User: The target is a haloacid dehalogenase-like hydrolase from Ruminococcus sp., with this sequence: MKAFDFDNTLYRGESTVDLLIYVIRKNKRIALWMPVIFWNLIKYKLCIISGERMEAIAESFFKDISFDREELEKYVREFWQKNSCKLENAMLKRIGKDDLIITAGPSFLFEPIKHKLGTANLICSEVDIDKGKLVYLNFSSNKVKRFREVYGERKISAFYTDSYNDQAMMDISDKVFLIKIKRRKVKRIK

The starting design is a 65-residue minibinder: LRAWYAAVMRRGAILLAAYRRFVRRRRRNGDDDDDDDDDEERIEALERLVEIFRELADAVIEDDQ

A model of the two together, with the target as the first chain:
């Protein structure tokens, strides 16, 4: 089983950020939350606050933001109409039916493009839209935790990622390939 | 709302500049090369966060015009 990150690996850029830029113009409550979220992200990167604290902030955001399911699904479809050209077809062609896409991106983002991914195997952050609940943040070691819950001790023969930041996934993978997506280059680093 | 975004942008830029200065001072005083790689990754992550927030601020401020 090969495993692929999504942002800057299969998609040119950061898809969750691109979606956020699109929807922030449509929802003032999201705009009120962004200074809080980004200031705390800076603190997190500087190790001033814990990952557990950052996750709690994300949970509070989703609980406070009352997404209308139909409206959110409409915005996501509109987003993909504009941004599907950013899907990197050369990398998507490497994905077989038994391969995995594993990402921190939210579940509702991927629904309109599932047919383009080449696999049904997808691990993402789990959001219950109707309840406004962040059920699972698929980030860092949580990627490995959910992977083990779904696939057990299955071997990851190769992991494709854009950065060194996914150390937990890299540790359980036999090979690691670094993607420079703007240059369309693949470099083995493990 | 506009003033709050501007204040967070200024503070983020100041904090990033302060962190860059801290990294330069540490390099002058006796480096460990392994720490240099971690420092550069953190600087890059912070630079990206500031850039993302700037894009969000532009989107919010332009709608208020």
């Amino acid at each position: 089983m090969k495993a692929f990150d999504f942002d800057n690996t299969l998609y040119r850029g950061e898809s969750t950020v691109d979606l956020l830029i699109y929807v922030i113009r449509k929802n003032k409550r999201i705009a009120l939350w962004m200074p809080v979220i980004f200031w705390n992200l800076i603190k997190y990167k500087l190790c001033i606050i814990s990952g557990e604290r950052m996750e709690a902030i994300a949970e509070s955001f989703f609980k406070d933001i009352s997404f209308d399911r139909e409206e959110l699904e409409k915005y996501v479809r509109e987003f993909w109409q504009k941004n599907s050209c950013k899907l990197e077809n050369a990398m998507l062609k490497r994905i077989g039916k038994d391969d995995l896409i594993i990402t921190a991106g939210p579940s509702f983002l991927f629904e309109p493009i599932k047919h383009k991914l080449g696999t049904a195997n997808l691990i993402c952050s789990e959001v219950d839209i109707d309840k406004g609940k962040l059920v699972y943040l698929n980030f860092s070691s949580n990627k490995v935790k959910r992977f083990r819950e779904v696939y057990g001790e299955r071997k990851i023969s190769a992991f494709y990622t854009d950065s060194y930041n996914d150390q937990a996934m890299m540790d359980i993978s036999d090979k690691v390939f670094l993607i420079k997506i703007k240059r369309r280059k693949v470099k083995r680093i493990k | 709302l506009r003033a709050w975004y501007a204040a967070v942008m200024r503070r983020g830029a100041i904090l990033l500049a302060a962190y860059r200065r801290f990294v330069r001072r540490r390099r002058r005083n006796g480096d460990d090369d392994d720490d240099d790689d971690d420092d550069e990754e953190r600087i890059e992550a912070l630079e990206r966060l500031v850039e993302i927030f700037r894009e969000l601020a532009d989107a919010v401020i332009e709608d208020d015009q």

Where do they meet?

Expert: The binder's two helices lie against a mostly helical site. Target residues Val17, Leu20, Ile21, Ile24, Met34, Pro35, Phe38, Trp39, Ile42 and Leu46 form a hydrophobic surface, bordered by charged Glu14, Arg25 and Lys28. Every structure and binding outcome here is a computational prediction, with nothing measured. Mutations always refer to the binder and are made on the template, the best design so far.

User: Is Leu1Gln + Leu46Ile predicted to harm or help the complex?

Expert: Harm it. Gln1 reaches target Leu32, but Ile46 in helix 2 loses target Ile42, keeping only target Leu46. Contacts with target Ile21 and Arg25 also disappear, so the loss can't be pinned on one position.

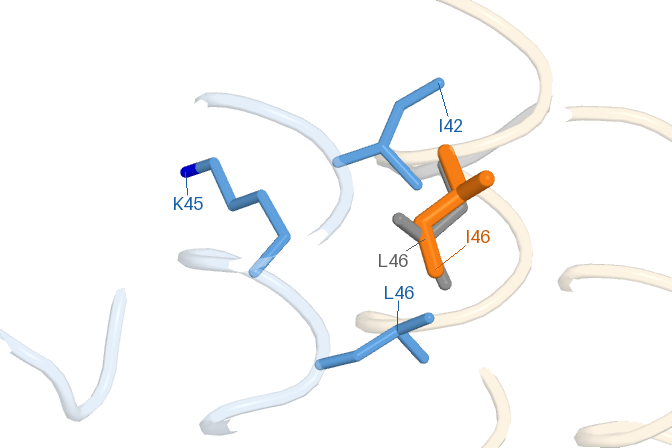
Leu46Ile beside target Ile42, Lys45 and Leu46, with the old side chain gray, the new one orange and target residues blue. In every panel, a dashed line is a polar contact in that particular model; the discussion ignores those that don't recur across predictions.

User: Does Phe53Ile + Ala59Gly show enhanced predicted affinity over the template?

Expert: No, greatly diminished, with no reliable placement on the target. In the template, Phe53 of helix 2 covers target Met34, Pro35 and Phe38, and Ala59 meets target Arg25. Isoleucine may cover that patch less well than a ring, and glycine may loosen the helix.

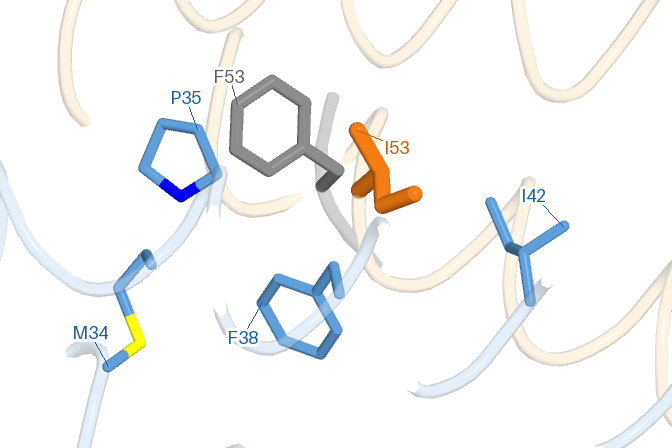
Phe53Ile near target Met34, Pro35, Phe38 and Ile42.

User: Judge Val8Ile + Ala45Leu + Phe53Arg: does predicted binding drop?

Expert: Yes, steeply, and the binder's position becomes uncertain. Arginine would bring a charge into Phe53's nonpolar patch, a plausible cost. Extra bulk at Val8, near target Pro35, or Ala45, against target Lys45, could also contribute.

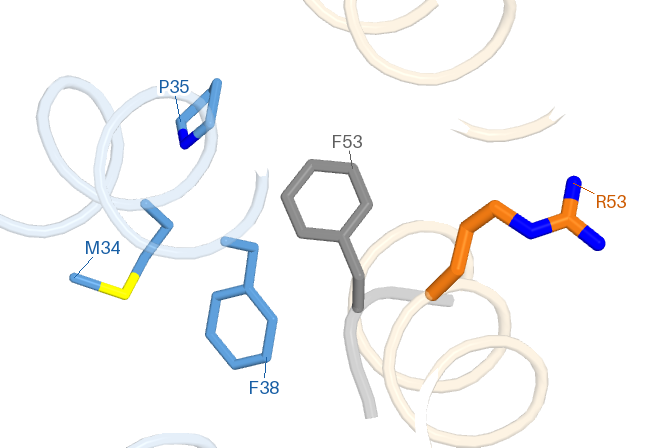
Phe53Arg, overlaid on the earlier pose, with target Met34, Pro35 and Phe38.

User: Going by the predictions, would you keep Tyr5Met + Tyr19Thr or drop it?

Expert: Drop it; modelled binding suffers badly, and no convincing complex forms. Both tyrosines belong to helix 1. Tyr5 hydrogen-bonds to the backbone of target Ala31 and rests against Met34 and Pro35, while Tyr19 reaches target Leu46. Methionine can't donate that bond, and threonine is probably too short.

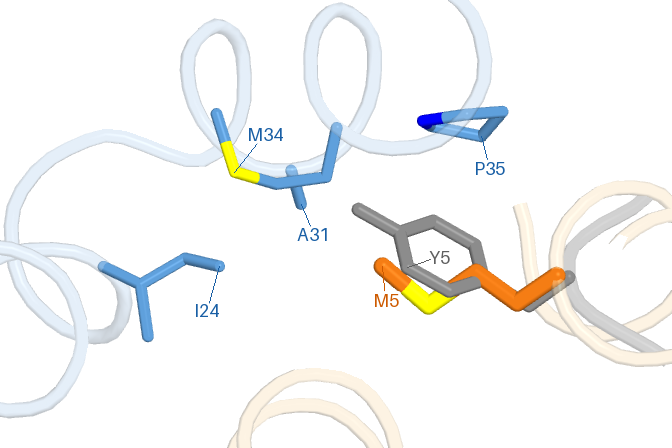
Tyr5Met near target Ile24, Ala31, Met34 and Pro35.

User: Is Tyr5Phe + Phe53Arg + Leu56Thr + Asp63Gln expected to be harmful or helpful?

Expert: Very harmful, leaving no dependable pose. Phe5 lacks tyrosine's hydroxyl, Arg53 again replaces a ring with a charge, and Thr56 shrinks a leucine nestled among target Leu20, Ile21, Ile24 and Met34. Asp63's contact with target Arg25 may change too. These effects can't be separated.

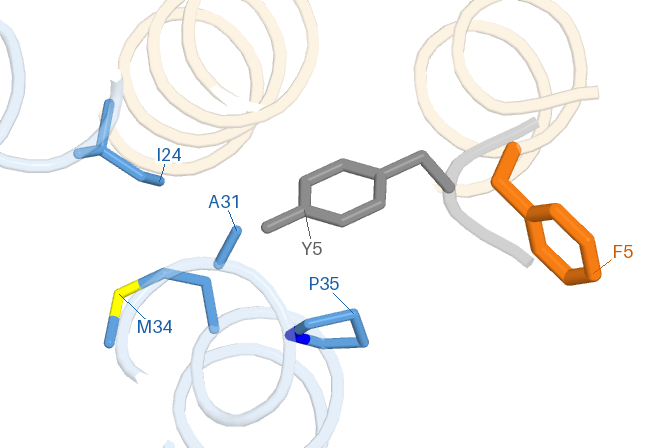
Tyr5Phe, overlaid on the earlier pose, with target Ile24, Ala31, Met34 and Pro35.

User: Does Leu15Ala + Phe53Tyr enhance the computed affinity?

Expert: Yes, and this design becomes the template. Ala15 in helix 1 still touches target Trp39, so leucine's length seems unnecessary. Tyr53 keeps a ring against target Pro35 and Phe38 but loses Met34. The contacts don't explain the gain.

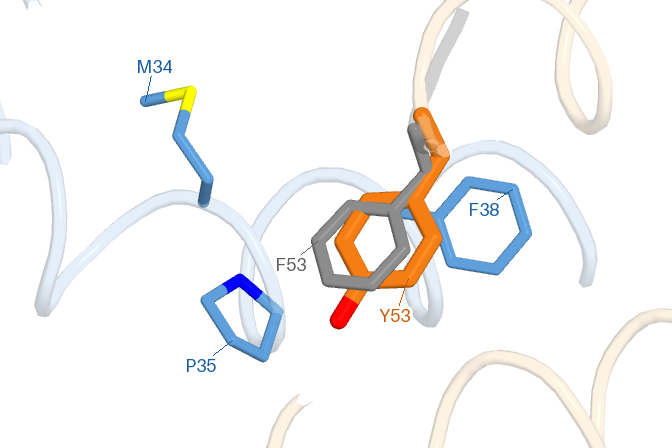
Phe53Tyr with target Met34, Pro35 and Phe38.

User: Judge Arg11Lys + Ala15Gly: does modelled binding fall?

Expert: Yes, sharply. Lys11 touches target Trp39 as arginine does, but Gly15 has no stable contact. Removing the methyl group probably costs packing and helix stability, and lysine may suit the indole less than arginine's flat guanidinium group.

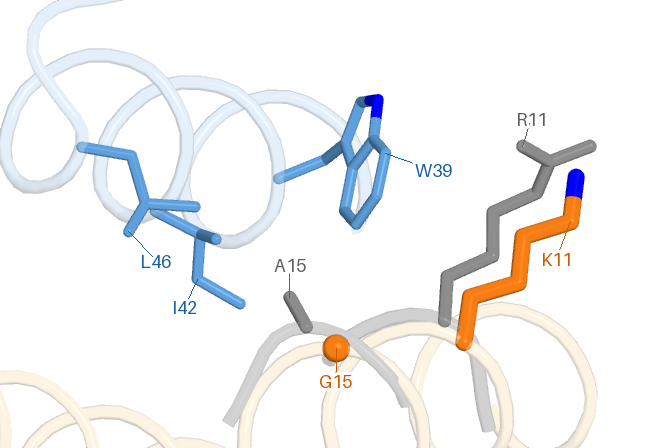
Arg11Lys + Ala15Gly near target Trp39, Ile42 and Leu46.

User: Would you keep or drop Tyr5Gly + Ile52Phe?

Expert: Drop it; predicted binding suffers greatly, and the docking is unresolved. Glycine removes the whole side chain that meets target Ala31, Met34 and Pro35. Phenylalanine might also crowd target Val17, which Ile52 touches in the template.

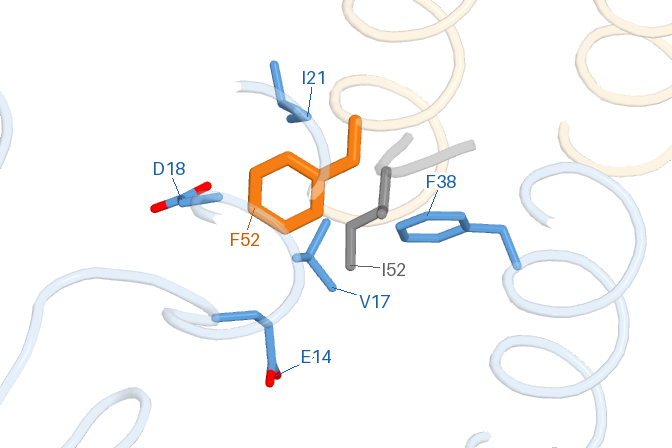
Ile52Phe near target Glu14, Val17, Asp18, Ile21 and Phe38.

User: Is Tyr5Leu + Ala15Met + Glu55Met harmful or helpful to the modelled complex?

Expert: Strongly harmful, with no trustworthy arrangement. Leucine is nonpolar but can't make Tyr5's hydrogen bond, a loss common to every replacement there so far. The methionines also alter side chains facing target Trp39 and Ile21, so the blame may be shared.

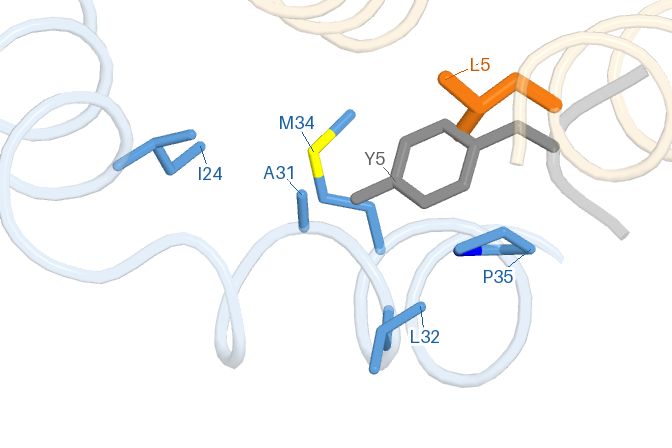
Tyr5Leu near target Ile24, Ala31, Leu32, Met34 and Pro35.

User: Does Glu41Leu + Arg48Met + Glu55Asp show enhanced predicted affinity?

Expert: No, much diminished. Leu41 in helix 2 touches target Tyr164 and Leu178 but gives up a hydrogen bond to Tyr164's backbone. Met48 trades a salt bridge with target Glu14 for contact with Asn8, and the shorter Asp55 only grazes target Ile21. A new salt bridge from binder Asp37 to target Lys187 apparently can't compensate.

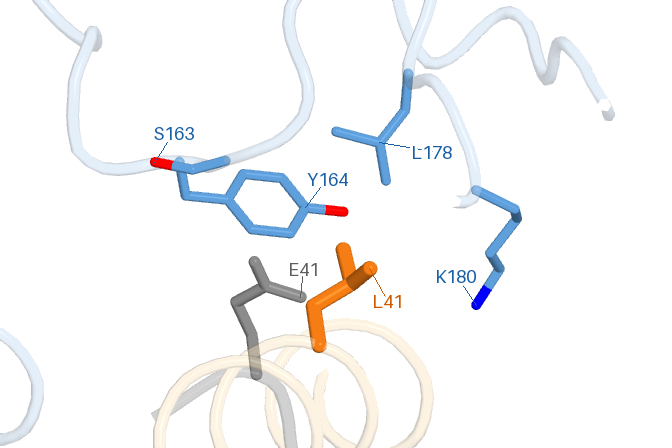
Glu41Leu with target Ser163, Tyr164, Leu178 and Lys180.

User: Judge Leu1Ala + Tyr19Trp + Arg48Leu + Leu56Ile: does computed binding drop?

Expert: Yes, heavily. Leu48 meets target Phe139 in place of the Glu14 salt bridge, and Ile56 keeps target Leu20 and Met34 but loses Ile21 and Ile24. Those look like the main costs, since Trp19 still reaches target Leu46 and Ala1 forfeits only a marginal contact.

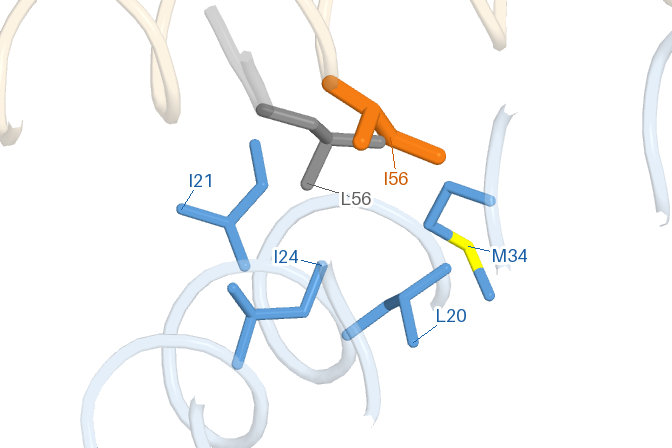
Leu56Ile with target Leu20, Ile21, Ile24 and Met34.

User: Would you keep Arg11Gln + Arg48Asn + Leu49Gln + Glu55Ala or drop it?

Expert: Drop it; expected binding is far weaker, and the binder has no well-defined position. Gln49 puts a polar amide where leucine sits among target Phe38, Leu41 and Ile42, and Asn48 has no charge to pair with target Glu14. The smaller Gln11 and Ala55 may also offer less to target Trp39 and Ile21.

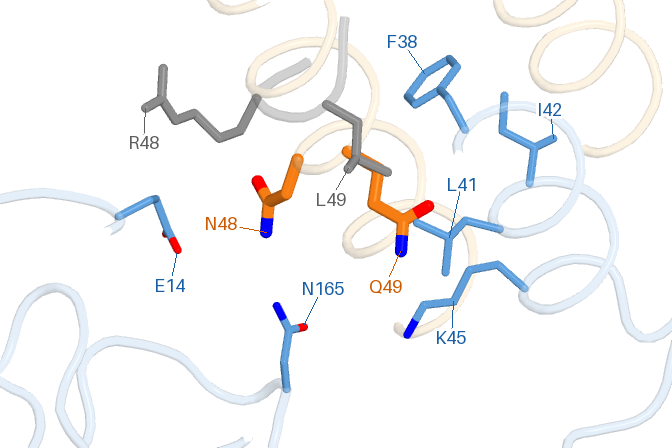
Leu49Gln and Arg48Asn near target Glu14, Phe38, Leu41, Ile42, Lys45 and Asn165.

User: Is Trp4Tyr + Leu56Phe + Asp63Met predicted to be harmful or helpful?

Expert: Helpful, so it is the new template. Phe56 retains leucine's partners and adds target Val17. Met63 extends from target Arg25 to Ile24 and Lys28. Tyr4 keeps target Pro35 but loses Leu32 and Val36. Fuller packing along helix 2 plausibly outweighs that, although binder Glu55 now sits near the like charge of target Asp18.

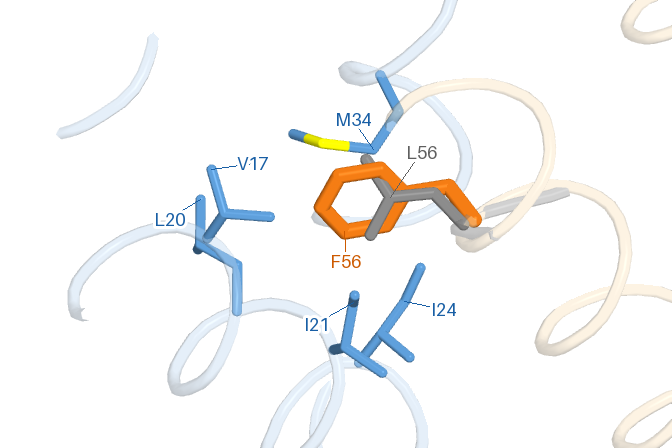
Leu56Phe with target Val17, Leu20, Ile21, Ile24 and Met34.

User: Does Glu41Trp + Tyr53Phe + Phe56His + Ala59Leu enhance modelled affinity?

Expert: No, it is greatly diminished. Trp41 spreads over target Tyr164, Leu178, Ile179 and Lys180, losing a hydrogen bond to Asn165's backbone. Phe53 regains target Met34, and Leu59 finds no lasting partner. The more polar His56 holds only target Ile21 and Met34, and Arg48's salt bridge disappears. Added contact at the edge seemingly can't offset these losses.

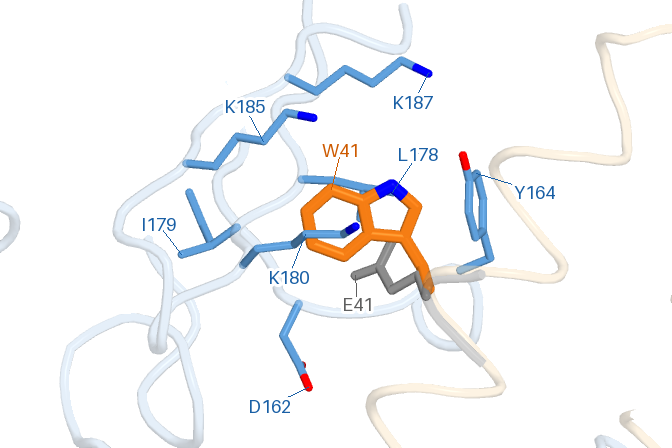
Glu41Trp near target Tyr164, Leu178, Ile179 and Lys180, with the old binder overlaid on the new pose.

User: Judge Val8Thr + Glu41Arg + Val50Ile + Glu55Arg: does predicted binding drop?

Expert: No, it climbs, making this the template. Arg55 turns the like-charge pairing with target Asp18 into a salt bridge and still touches Ile21. Arg41 stays against target Tyr164 without the hydrogen bond, while binder Arg48 gains a salt bridge to target Asp162. Thr8 keeps target Pro35 and Phe38, and Ile50 keeps Phe38. Better charge matching is a likely reason, though no mutation is isolated.

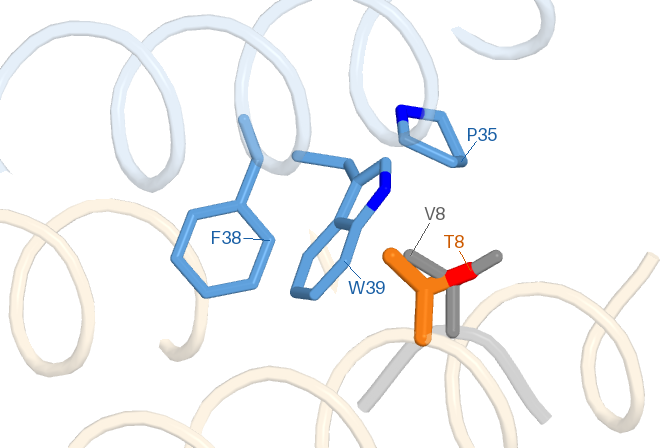
Val8Thr with target Pro35, Phe38 and Trp39.

User: Would you keep or drop Ala15Pro + Ala45Pro + Glu62Tyr?

Expert: Drop it; computed binding suffers severely. Tyr62 loses the salt bridge to target Arg25. Pro15 still touches target Trp39, but Pro45 shifts from target Lys45 to Tyr164 and Asn165, and binder Arg42 loses its hydrogen bond to Lys45's backbone. Proline lacks the backbone NH a helix relies on, so both helices may be distorted.

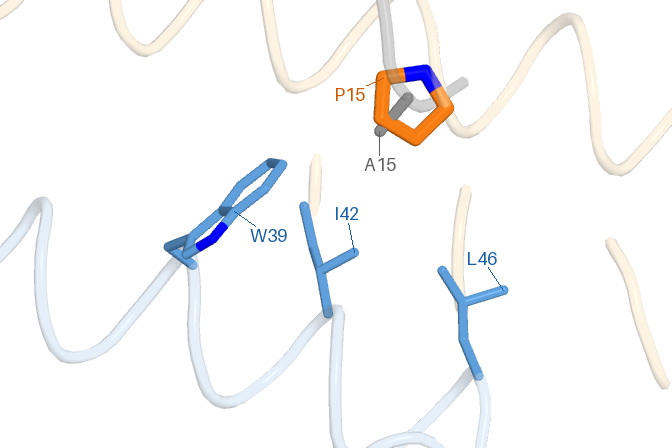
Ala15Pro near target Trp39, Ile42 and Leu46.

User: Is Met9Leu + Leu46Ile + Glu62Asp harmful or helpful in the predictions?

Expert: Neither; roughly neutral, so the template stays. Leu9, like methionine, just brushes target Phe38, and Asp62 preserves the salt bridge to target Arg25. Ile46 holds both target Ile42 and Leu46 this time, so its earlier loss of Ile42 seems to depend on context.

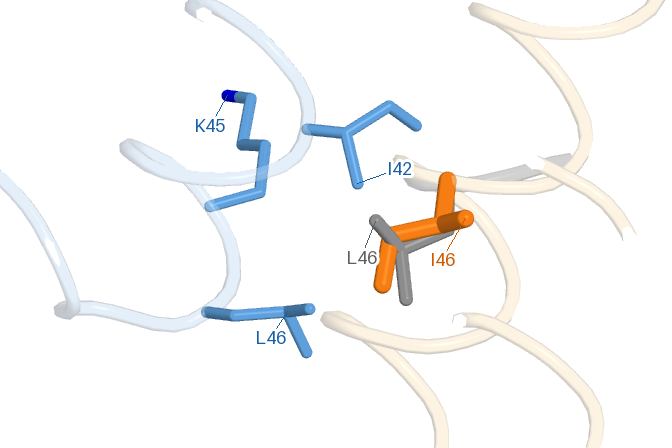
Leu46Ile with target Ile42, Lys45 and Leu46.

User: Which design is best overall?

Expert: The one combining Leu15Ala + Phe53Tyr, then Trp4Tyr + Leu56Phe + Asp63Met, then Val8Thr + Glu41Arg + Val50Ile + Glu55Arg. Its modelled interface is confident, and it is predicted to bind far better than the starting design.

Its sequence is: LRAYYAATMRRGAIALAAYRRFVRRRRRNGDDDDDDDDDERRIEALERLIEIYRRFADAVIEMDQ

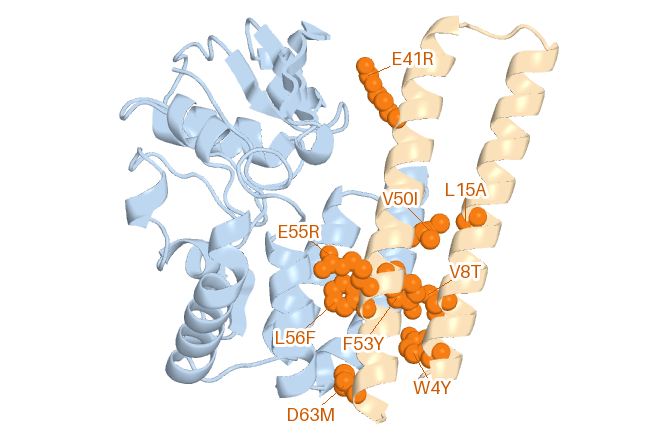
The final complex, with the target pale blue, the binder pale orange and side chains that differ from the start as orange spheres.

User: What does this target want from a binder?

Expert: The predictions favor a hydrophobic center with matched charges around it, though mutations always come in groups, so individual roles are inferred.

On helix 1, they favor Tyr5, with its ring against target Met34 and Pro35 and its hydrogen bond to Ala31's backbone, plus Arg11 and Ala15 against target Trp39. On helix 2, they favor leucine or isoleucine at 46, Leu49 among target Phe38, Leu41 and Ile42, an aromatic ring at 53 over target Pro35 and Phe38, and a large nonpolar residue such as Phe56 against target Val17, Leu20, Ile21 and Met34. Met63 extends this packing to target Ile24.

At the rim, they favor Arg48 for target Glu14 and Asp162, Arg55 for target Asp18, and an acidic residue at 62 for target Arg25. They disfavor designs that replace Tyr5 or Arg48, put charge at 53 or smaller or polar residues at 49 and 56, or introduce glycine or proline into the helices.